# Substitutions in a nanobody against a streptococcal MerR-family regulator

The target is a MerR-family transcriptional regulator from Streptococcus, or possibly one domain of it: MDKYTLQKHISLRIRYLRKQKKMTQWELNKKANLGINYIYNIENKNLNIKLETLEKIIIALEVAEAEFFNFLNQEADSEITKTFEQISELPISKRRKLLDAINLILETLEQ

The starting binder is a nanobody (VHH) of 115 residues: QVQLQESGGGLVQAGGSLRLSCAASGSDVSDHDTTWYRQAPGKQREWVATMSTEGKIHYASSVEGRFTLSRDNAKNTVYLQMNSLKPEDTAVYYCNLDGFLRDYWGQGTQVTVSS

Folding the sequences together gives this model.
Amino acid sequence: MDKYTLQKHISLRIRYLRKQKKMTQWELNKKANLGINYIYNIENKNLNIKLETLEKIIIALEVAEAEFFNFLNQEADSEITKTFEQISELPISKRRKLLDAINLILETLEQ
Amino acid sequence: QVQLQESGGGLVQAGGSLRLSCAASGSDVSDHDTTWYRQAPGKQREWVATMSTEGKIHYASSVEGRFTLSRDNAKNTVYLQMNSLKPEDTAVYYCNLDGFLRDYWGQGTQVTVSS
Repeated sequence: MDKYTLQKHISLRIRYLRKQKKMTQWELNKKANLGINYIYNIENKNLNIKLETLEKIIIALEVAEAEFFNFLNQEADSEITKTFEQISELPISKRRKLLDAINLILETLEQ
Repeated sequence: QVQLQESGGGLVQAGGSLRLSCAASGSDVSDHDTTWYRQAPGKQREWVATMSTEGKIHYASSVEGRFTLSRDNAKNTVYLQMNSLKPEDTAVYYCNLDGFLRDYWGQGTQVTVSS
């Protein structure tokens, strides 16, 4: 499985942090003072990002640069990433049941 | 898998009304920001309205006061009520869910407003 480009990793990190902060693409776009649909284009169309623009986004997300780039500490496992995507989109009740089952399995494997 | 199905489009005279529906399966609409976009032939996709998971709603200035976004969690459906329609509202309307790792899109529903 091919490794994501740095640009793709940055777009995924923006989406992750934005959603963690409970911001819509529109709200982040406005807060970072960017042109129409800029955040949408970054997250969906692999838009090339200038460093100055990325700095505006990081400031608008209210995270330290070290925290923003924390994803660079480990290579992503594409199979785990695909599974996480599937789990994250489940309805909350089904997701809770699945996580409970996974935690039980993990406890078993630790012994 | 997350799937979105838009409905409610059609042909309507200027000044008329339509209600678009976006029914979701595979995920709850209340867990995601929901956005309507529209695209007229030969133009870029235009943002119309967004509802956050917490129920905050934002509208494009071109539709504010005429369009109303709402959500029915029991039916897992988002609605766009479009009143006082104008010919410039003619477009294919798309429903979008802002997923954790990717956006999800419906296939669109055509709205045509005649003068």

The site is mostly helical. At the start, the binder's CDR3 loop meets target Arg15, Arg18, Lys19 and Asn44, while CDR2 lies against Thr24, Trp26 and Glu27. Binder framework residues Trp47 and Trp105 rest on target Trp26 and Tyr40, respectively, and CDR1 and CDR3 also reach the target segment from Phe84 to Ile92.

Numbering is sequential along each chain and follows no antibody scheme. All structures and binding effects here are computed, not measured, and may be mistaken.

## D28S

Binder Asp28, in CDR1, lies against target Pro91. Replacing it with serine is predicted to be neutral, and the parent sequence stays as it is. Ser28 finds no lasting partner, and binder Tyr104 loses touch with target Glu89, suggesting that neither contact contributes much.

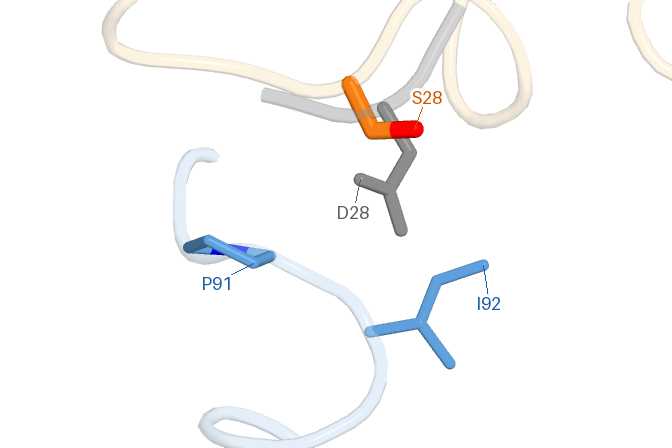
D28S beside target Pro91 and Ile92, with the old side chain gray, the new one orange and target residues blue. Throughout, dashed lines are the polar contacts of just the one model drawn; the text follows the consensus of the predictions, so the two can differ.

## D33R + H58F + R102F

Binder Asp33 touches target Thr24, His58 rests on Trp26 and hydrogen-bonds to Glu27, and Arg102 grazes Arg15, Glu85 and Glu89. The triple mutant ranks lower and is dropped. It cannot be placed reliably on the target. An arginine at 33 might be repelled by target Arg18, but the three effects cannot be separated.

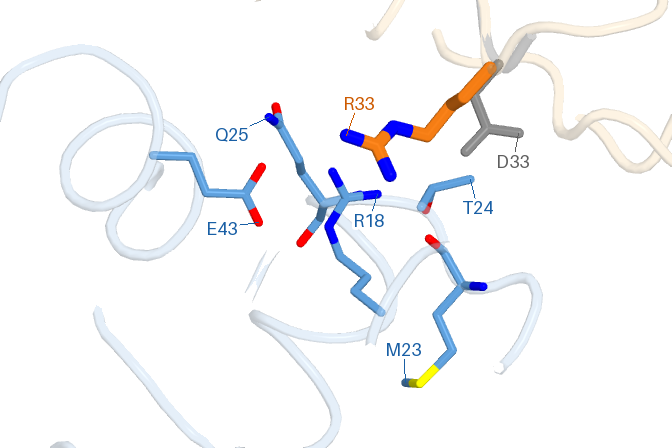
D33R overlaid on the parent pose, near target Arg18, Thr24 and Glu43.

## D98E

In CDR3, binder Asp98 forms salt bridges with target Arg15, Arg18 and Lys19. With glutamate here, predicted binding is essentially unchanged, so aspartate stays. Glu98 still pairs with Arg18 and Lys19, although binder His58 loses its hydrogen bond to target Glu27. These long, flexible basic side chains can probably accommodate either acid.

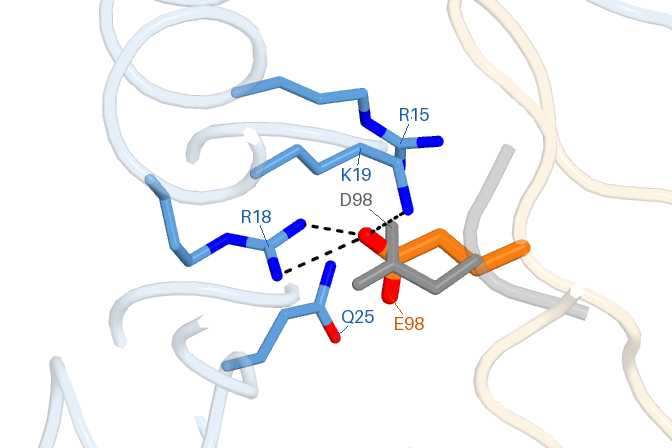
D98E among target Arg15, Arg18, Lys19 and Gln25.

## K56R + G99D + R102K

Binder Lys56 pairs with target Glu27, Gly99 makes a backbone hydrogen bond to Arg15, and Arg102 has only glancing contacts. Computed binding goes up, and this mutant becomes the parent sequence.

Arg56 keeps the salt bridge and adds a hydrogen bond to the backbone of target Lys22, as its branched guanidinium group allows. Asp99 and Lys102 both bond to target Arg15 through their backbones. The pose shifts, bringing binder Phe100 onto target Tyr16 while contacts with Ser88 and Ile92 and the Asp98 salt bridge to Lys19 disappear. The added hydrogen bonds may explain the gain, though no single substitution can take the credit.

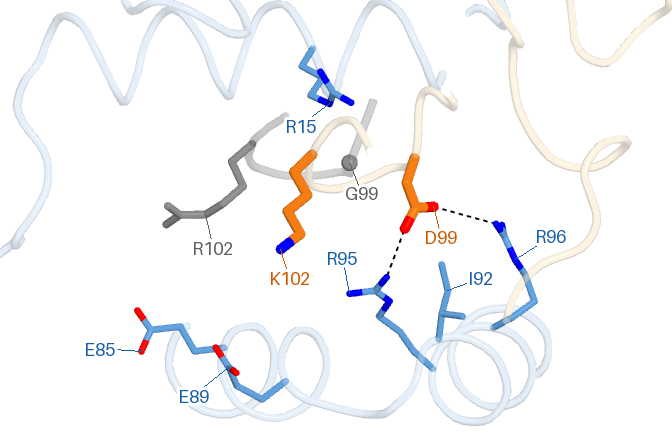
G99D and R102K with target Arg15, Glu85, Glu89, Arg95 and Arg96.

## D31P + S52G

Binder Asp31 now has no stable contact, and Ser52 only brushes target Thr24. The pair is predicted to be deleterious and is not kept. Neither new residue gains a partner; elsewhere, binder Arg45 loses a hydrogen bond to target Tyr40, and Phe100 leaves Tyr16. Proline restricts a backbone and glycine loosens it, so either could disturb its loop.

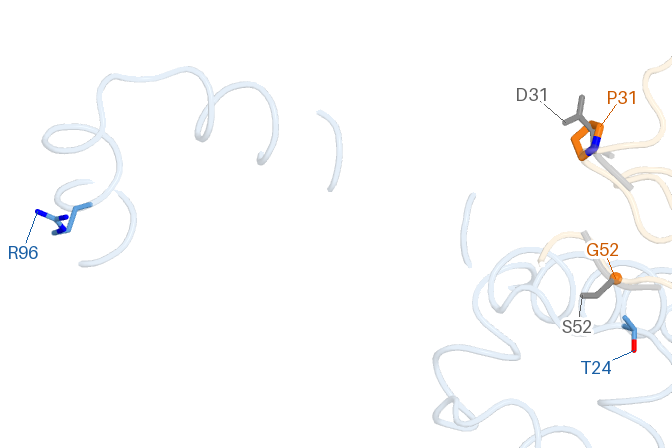
S52G and D31P with target Thr24 and Arg96.

## F100T

Binder Phe100 lays its ring on target Tyr16 and bonds to Arg15 through its backbone. The threonine mutant ranks about level with the parent sequence, which is retained. The pose moves but the backbone bond survives, so the ring appears dispensable.

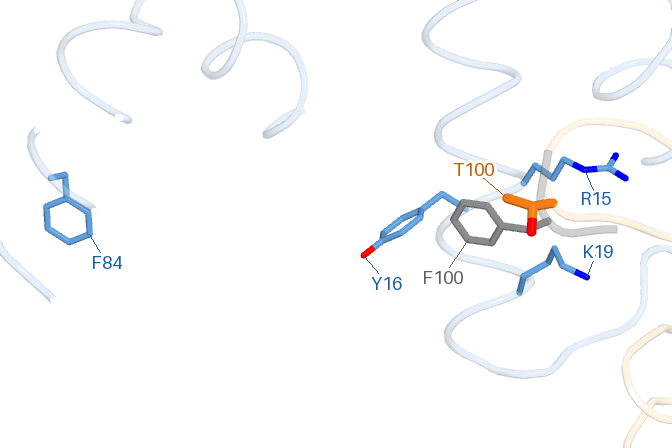
F100T near target Arg15, Tyr16, Lys19 and Phe84.

## T50L

Binder Thr50, in CDR2, sits against target Thr24. The leucine mutant is expected to be a weaker binder and is set aside. No dependable structure of the complex emerges; leucine may simply be too large for the space beside target Thr24 and Trp26.

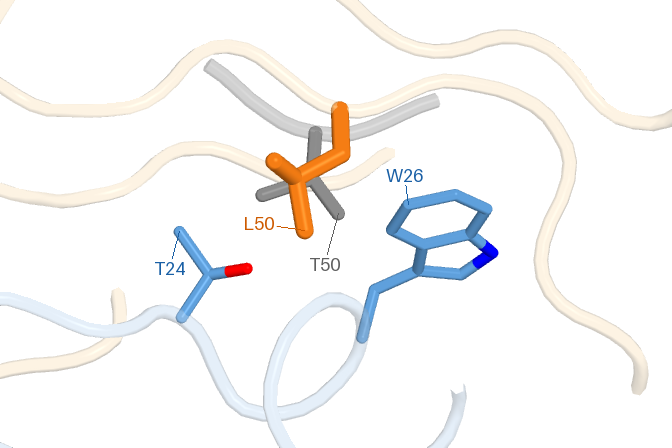
T50L next to target Thr24 and Trp26.

## S52D + D103N

Binder Ser52 skims target Thr24, while Asp103 makes a salt bridge with Arg15 and a hydrogen bond to Asn44. Predicted binding is sharply reduced, and both substitutions are discarded. The binding geometry is uncertain. Asparagine removes the charge that pairs with Arg15, and aspartate at 52 may bring an acid too near target Glu27; either could be responsible.

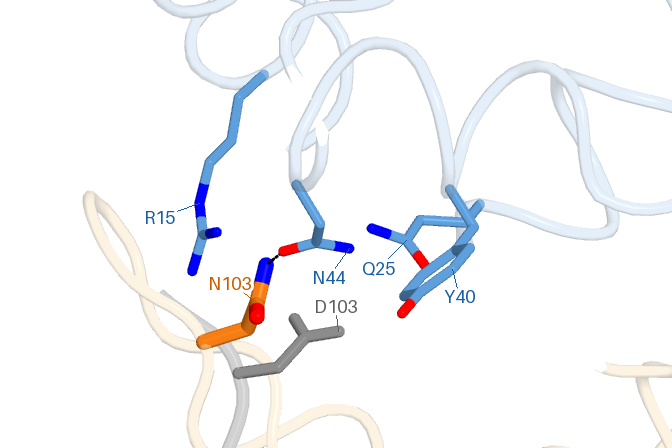
D103N with target Arg15, Gln25, Tyr40 and Asn44.

## D99Q

Binder Asp99 holds target Arg15 through a backbone hydrogen bond. Glutamine leaves computed binding about the same and is not adopted. The backbone bond persists, which suggests that the charge at 99 matters little. Elsewhere, binder Asp98 regains its salt bridge to target Lys19, while binder Glu54 loses one to Lys22.

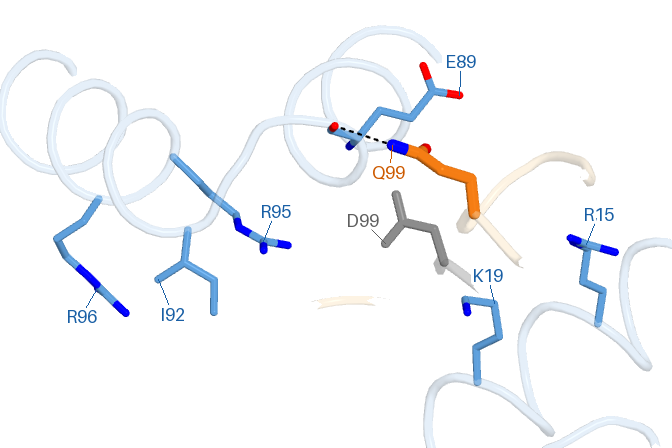
D99Q with target Arg15, Lys19, Glu89, Arg95 and Arg96.

## D103T

Binder Asp103, the partner of target Arg15 and Asn44, now changes alone. The mutant ranks far lower, so aspartate remains. There is no trustworthy pose to inspect, but threonine is uncharged and cannot replace the salt bridge, a likely cost it shares with the earlier asparagine.

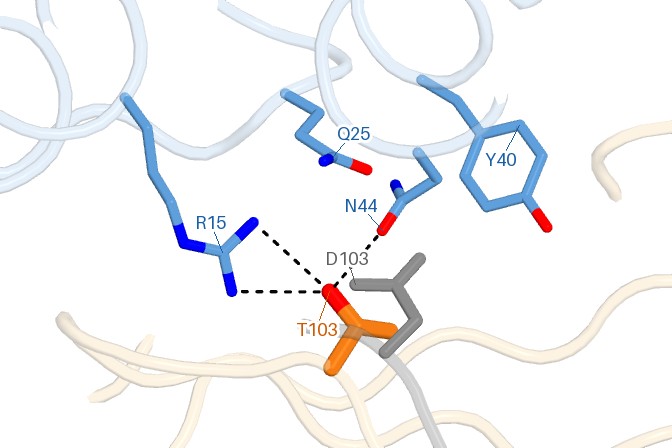
D103T amid target Arg15, Gln25, Tyr40 and Asn44.

## S52Y

Binder Ser52 makes only a faint contact with target Thr24. Tyrosine is predicted to be strongly deleterious and is rejected. The complex cannot be modelled with confidence, plausibly because the ring has no room against the target stretch from Thr24 to Glu27. A residue that touches little can still occupy a tight space.

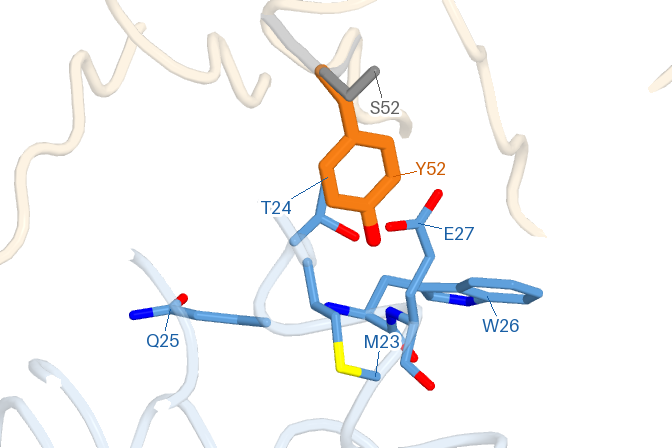
S52Y overlaid on the parent pose, beside target Met23 through Glu27.

## H58L

Binder His58 lies against target Trp26 and Glu27 and hydrogen-bonds to the latter. With leucine, computed binding goes down steeply, and histidine stays. No convincing pose is found. Since the hydrogen bond vanishes without penalty in D98E, the fit of the flat, polar ring against Trp26 may be the greater loss.

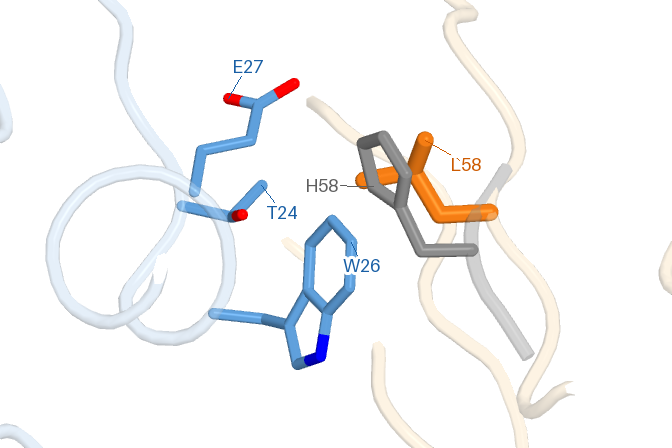
H58L with target Thr24, Trp26 and Glu27.

## D28S in the K56R + G99D + R102K background

In the present parent sequence, binder Asp28 has no persistent contact with the target. The serine mutant ranks higher and is carried forward. Ser28 makes no lasting contact either, although binder Asp103 now settles against target Tyr40 and Asn44. Local contacts do not explain the gain. The same substitution is neutral in the starting design, so its effect seems to depend on context.

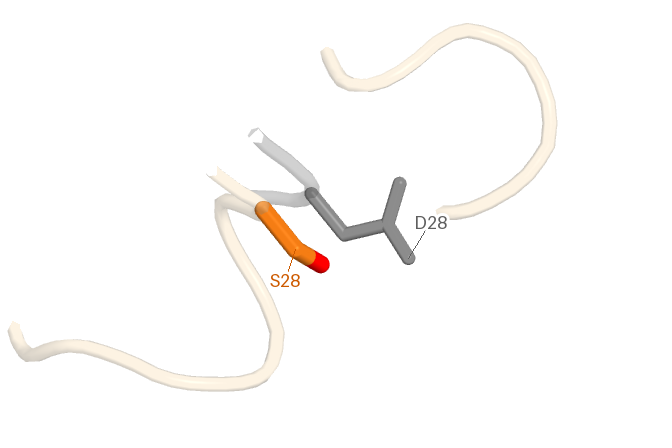
D28S, with no target residue near enough to be drawn.

## E54Q

Binder Glu54, in CDR2, lies along target Lys22 and forms a salt bridge with it. Predicted binding is reduced with glutamine, and the parent sequence stands. Gln54 still touches Lys22 but cannot form the ion pair, and binder Asp103 loses its close fit to target Tyr40 and Asn44. Both losses may contribute, since D99Q gives up the same salt bridge, while gaining another, at no net cost.

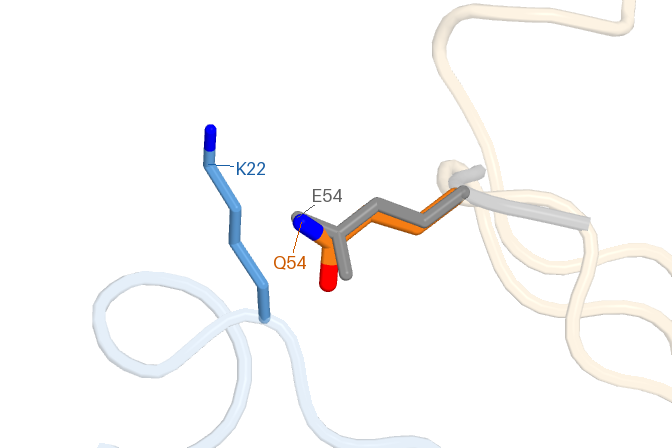
E54Q beside target Lys22, with the parent binder overlaid on the mutant pose.

## D103E

Binder Asp103 now pairs with target Arg15, hydrogen-bonds to Gln25 and Asn44, and nestles against Tyr40 and Asn44. The glutamate mutant is expected to be a weaker binder and is not retained.

Glu103 keeps the salt bridge and side-chain hydrogen bonds, but loses the packing on Tyr40 and Asn44 and lies near the like charge of target Glu43. Binder Phe100 and Lys102 also lose their backbone bonds to Arg15. The extra methylene probably displaces the loop, so length seems to matter here as well as charge.

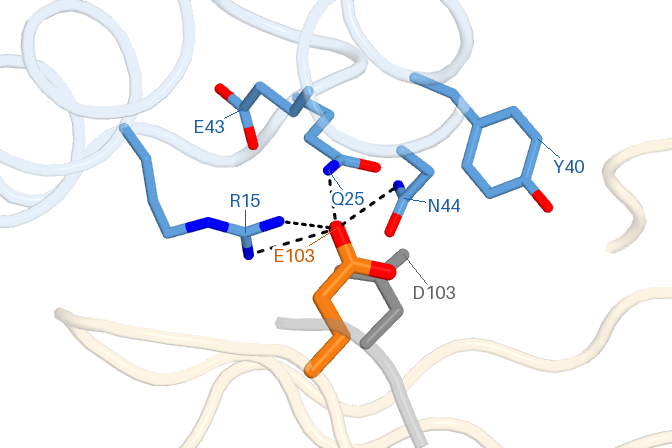
D103E with target Arg15, Gln25, Tyr40, Glu43 and Asn44.

## S52Q + D99N + F100I

Binder Ser52 grazes target Thr24, the backbones of Asp99 and Phe100 bond to Arg15, and Phe100 also touches Lys19. This mutant ranks much lower and is dropped. Its placement is unresolved. Because positions 99 and 100 each tolerate another residue, added bulk at 52 is the likeliest cause, though it is not isolated here.

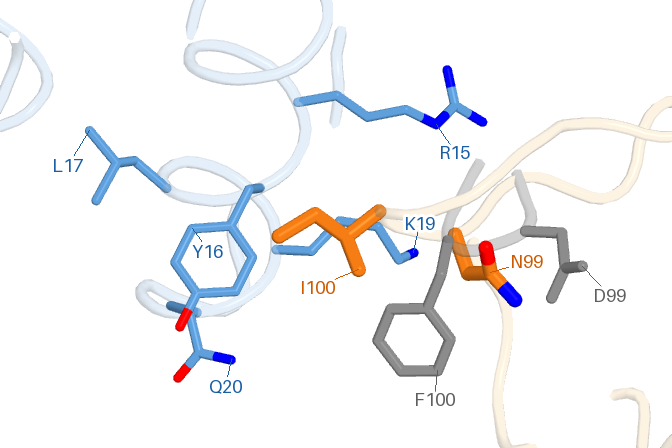
F100I and D99N overlaid on the parent pose, near target Arg15, Tyr16 and Lys19.

## D33A + T50A

Binder Asp33 and Thr50 both touch target Thr24, and Asp33 now also forms a salt bridge with Arg18. Predicted binding is improved, and both alanines enter the parent sequence.

Ala33 still touches Thr24, while Ala50 has no stable contact. Binder His32 gains a hydrogen bond to target Lys19, and His58 loses its bond to Glu27. Smaller side chains may ease crowding around Thr24 enough to outweigh the lost salt bridge. That would fit the lower ranks of the mutants carrying Arg33 or Leu50, but neither alanine is tested alone.

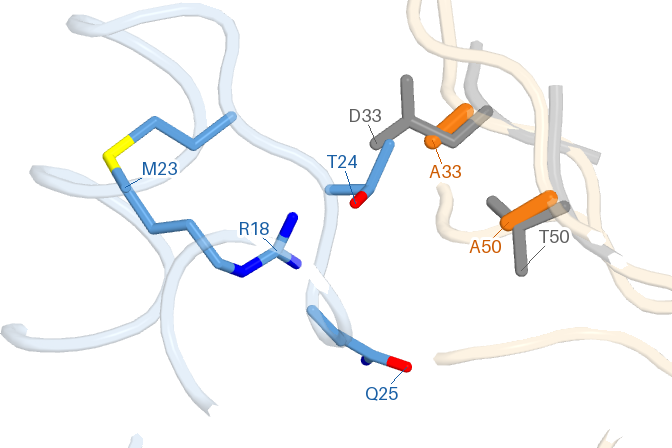
D33A and T50A with target Arg18, Met23, Thr24 and Gln25.

## The final design and what the target favors

The best design carries D28S + D33A + T50A + K56R + G99D + R102K: QVQLQESGGGLVQAGGSLRLSCAASGSSVSDHATTWYRQAPGKQREWVAAMSTEGRIHYASSVEGRFTLSRDNAKNTVYLQMNSLKPEDTAVYYCNLDDFLKDYWGQGTQVTVSS

It ranks far higher than the start, although its modelled interface is only moderately certain. The initial contacts with the target segment from Phe84 to Ile92 are gone.

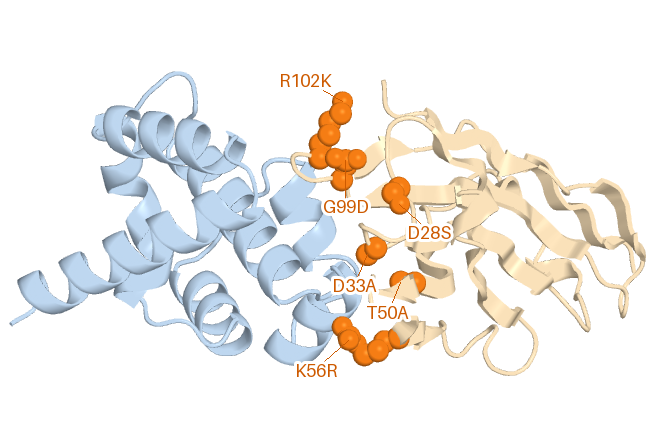
The final complex, with the target pale blue, the binder pale orange and side chains that differ from the start as orange spheres.

The predictions favor an acidic CDR3 facing the target's basic helix. Binder position 103 wants aspartate, which links target Arg15, Gln25, Tyr40 and Asn44, whereas position 98 accepts either acid against Arg18 and Lys19. Positions 99, 100 and 102 hold Arg15 through their backbones, and the first two allow some variety in side chain.

In CDR2, the favored arrangement is binder Glu54 beside target Lys22, Arg56 spanning Glu27 and the Lys22 backbone, and His58 against Trp26. Framework Trp47 and Trp105 keep their aromatic contacts with target Trp26 and Tyr40, though neither is varied. Around target Thr24, the predictions prefer small binder residues: alanines together at 33 and 50, and serine at 52. They argue against bulk at those positions, leucine at 58, neutralizing Glu54, and either lengthening or neutralizing Asp103.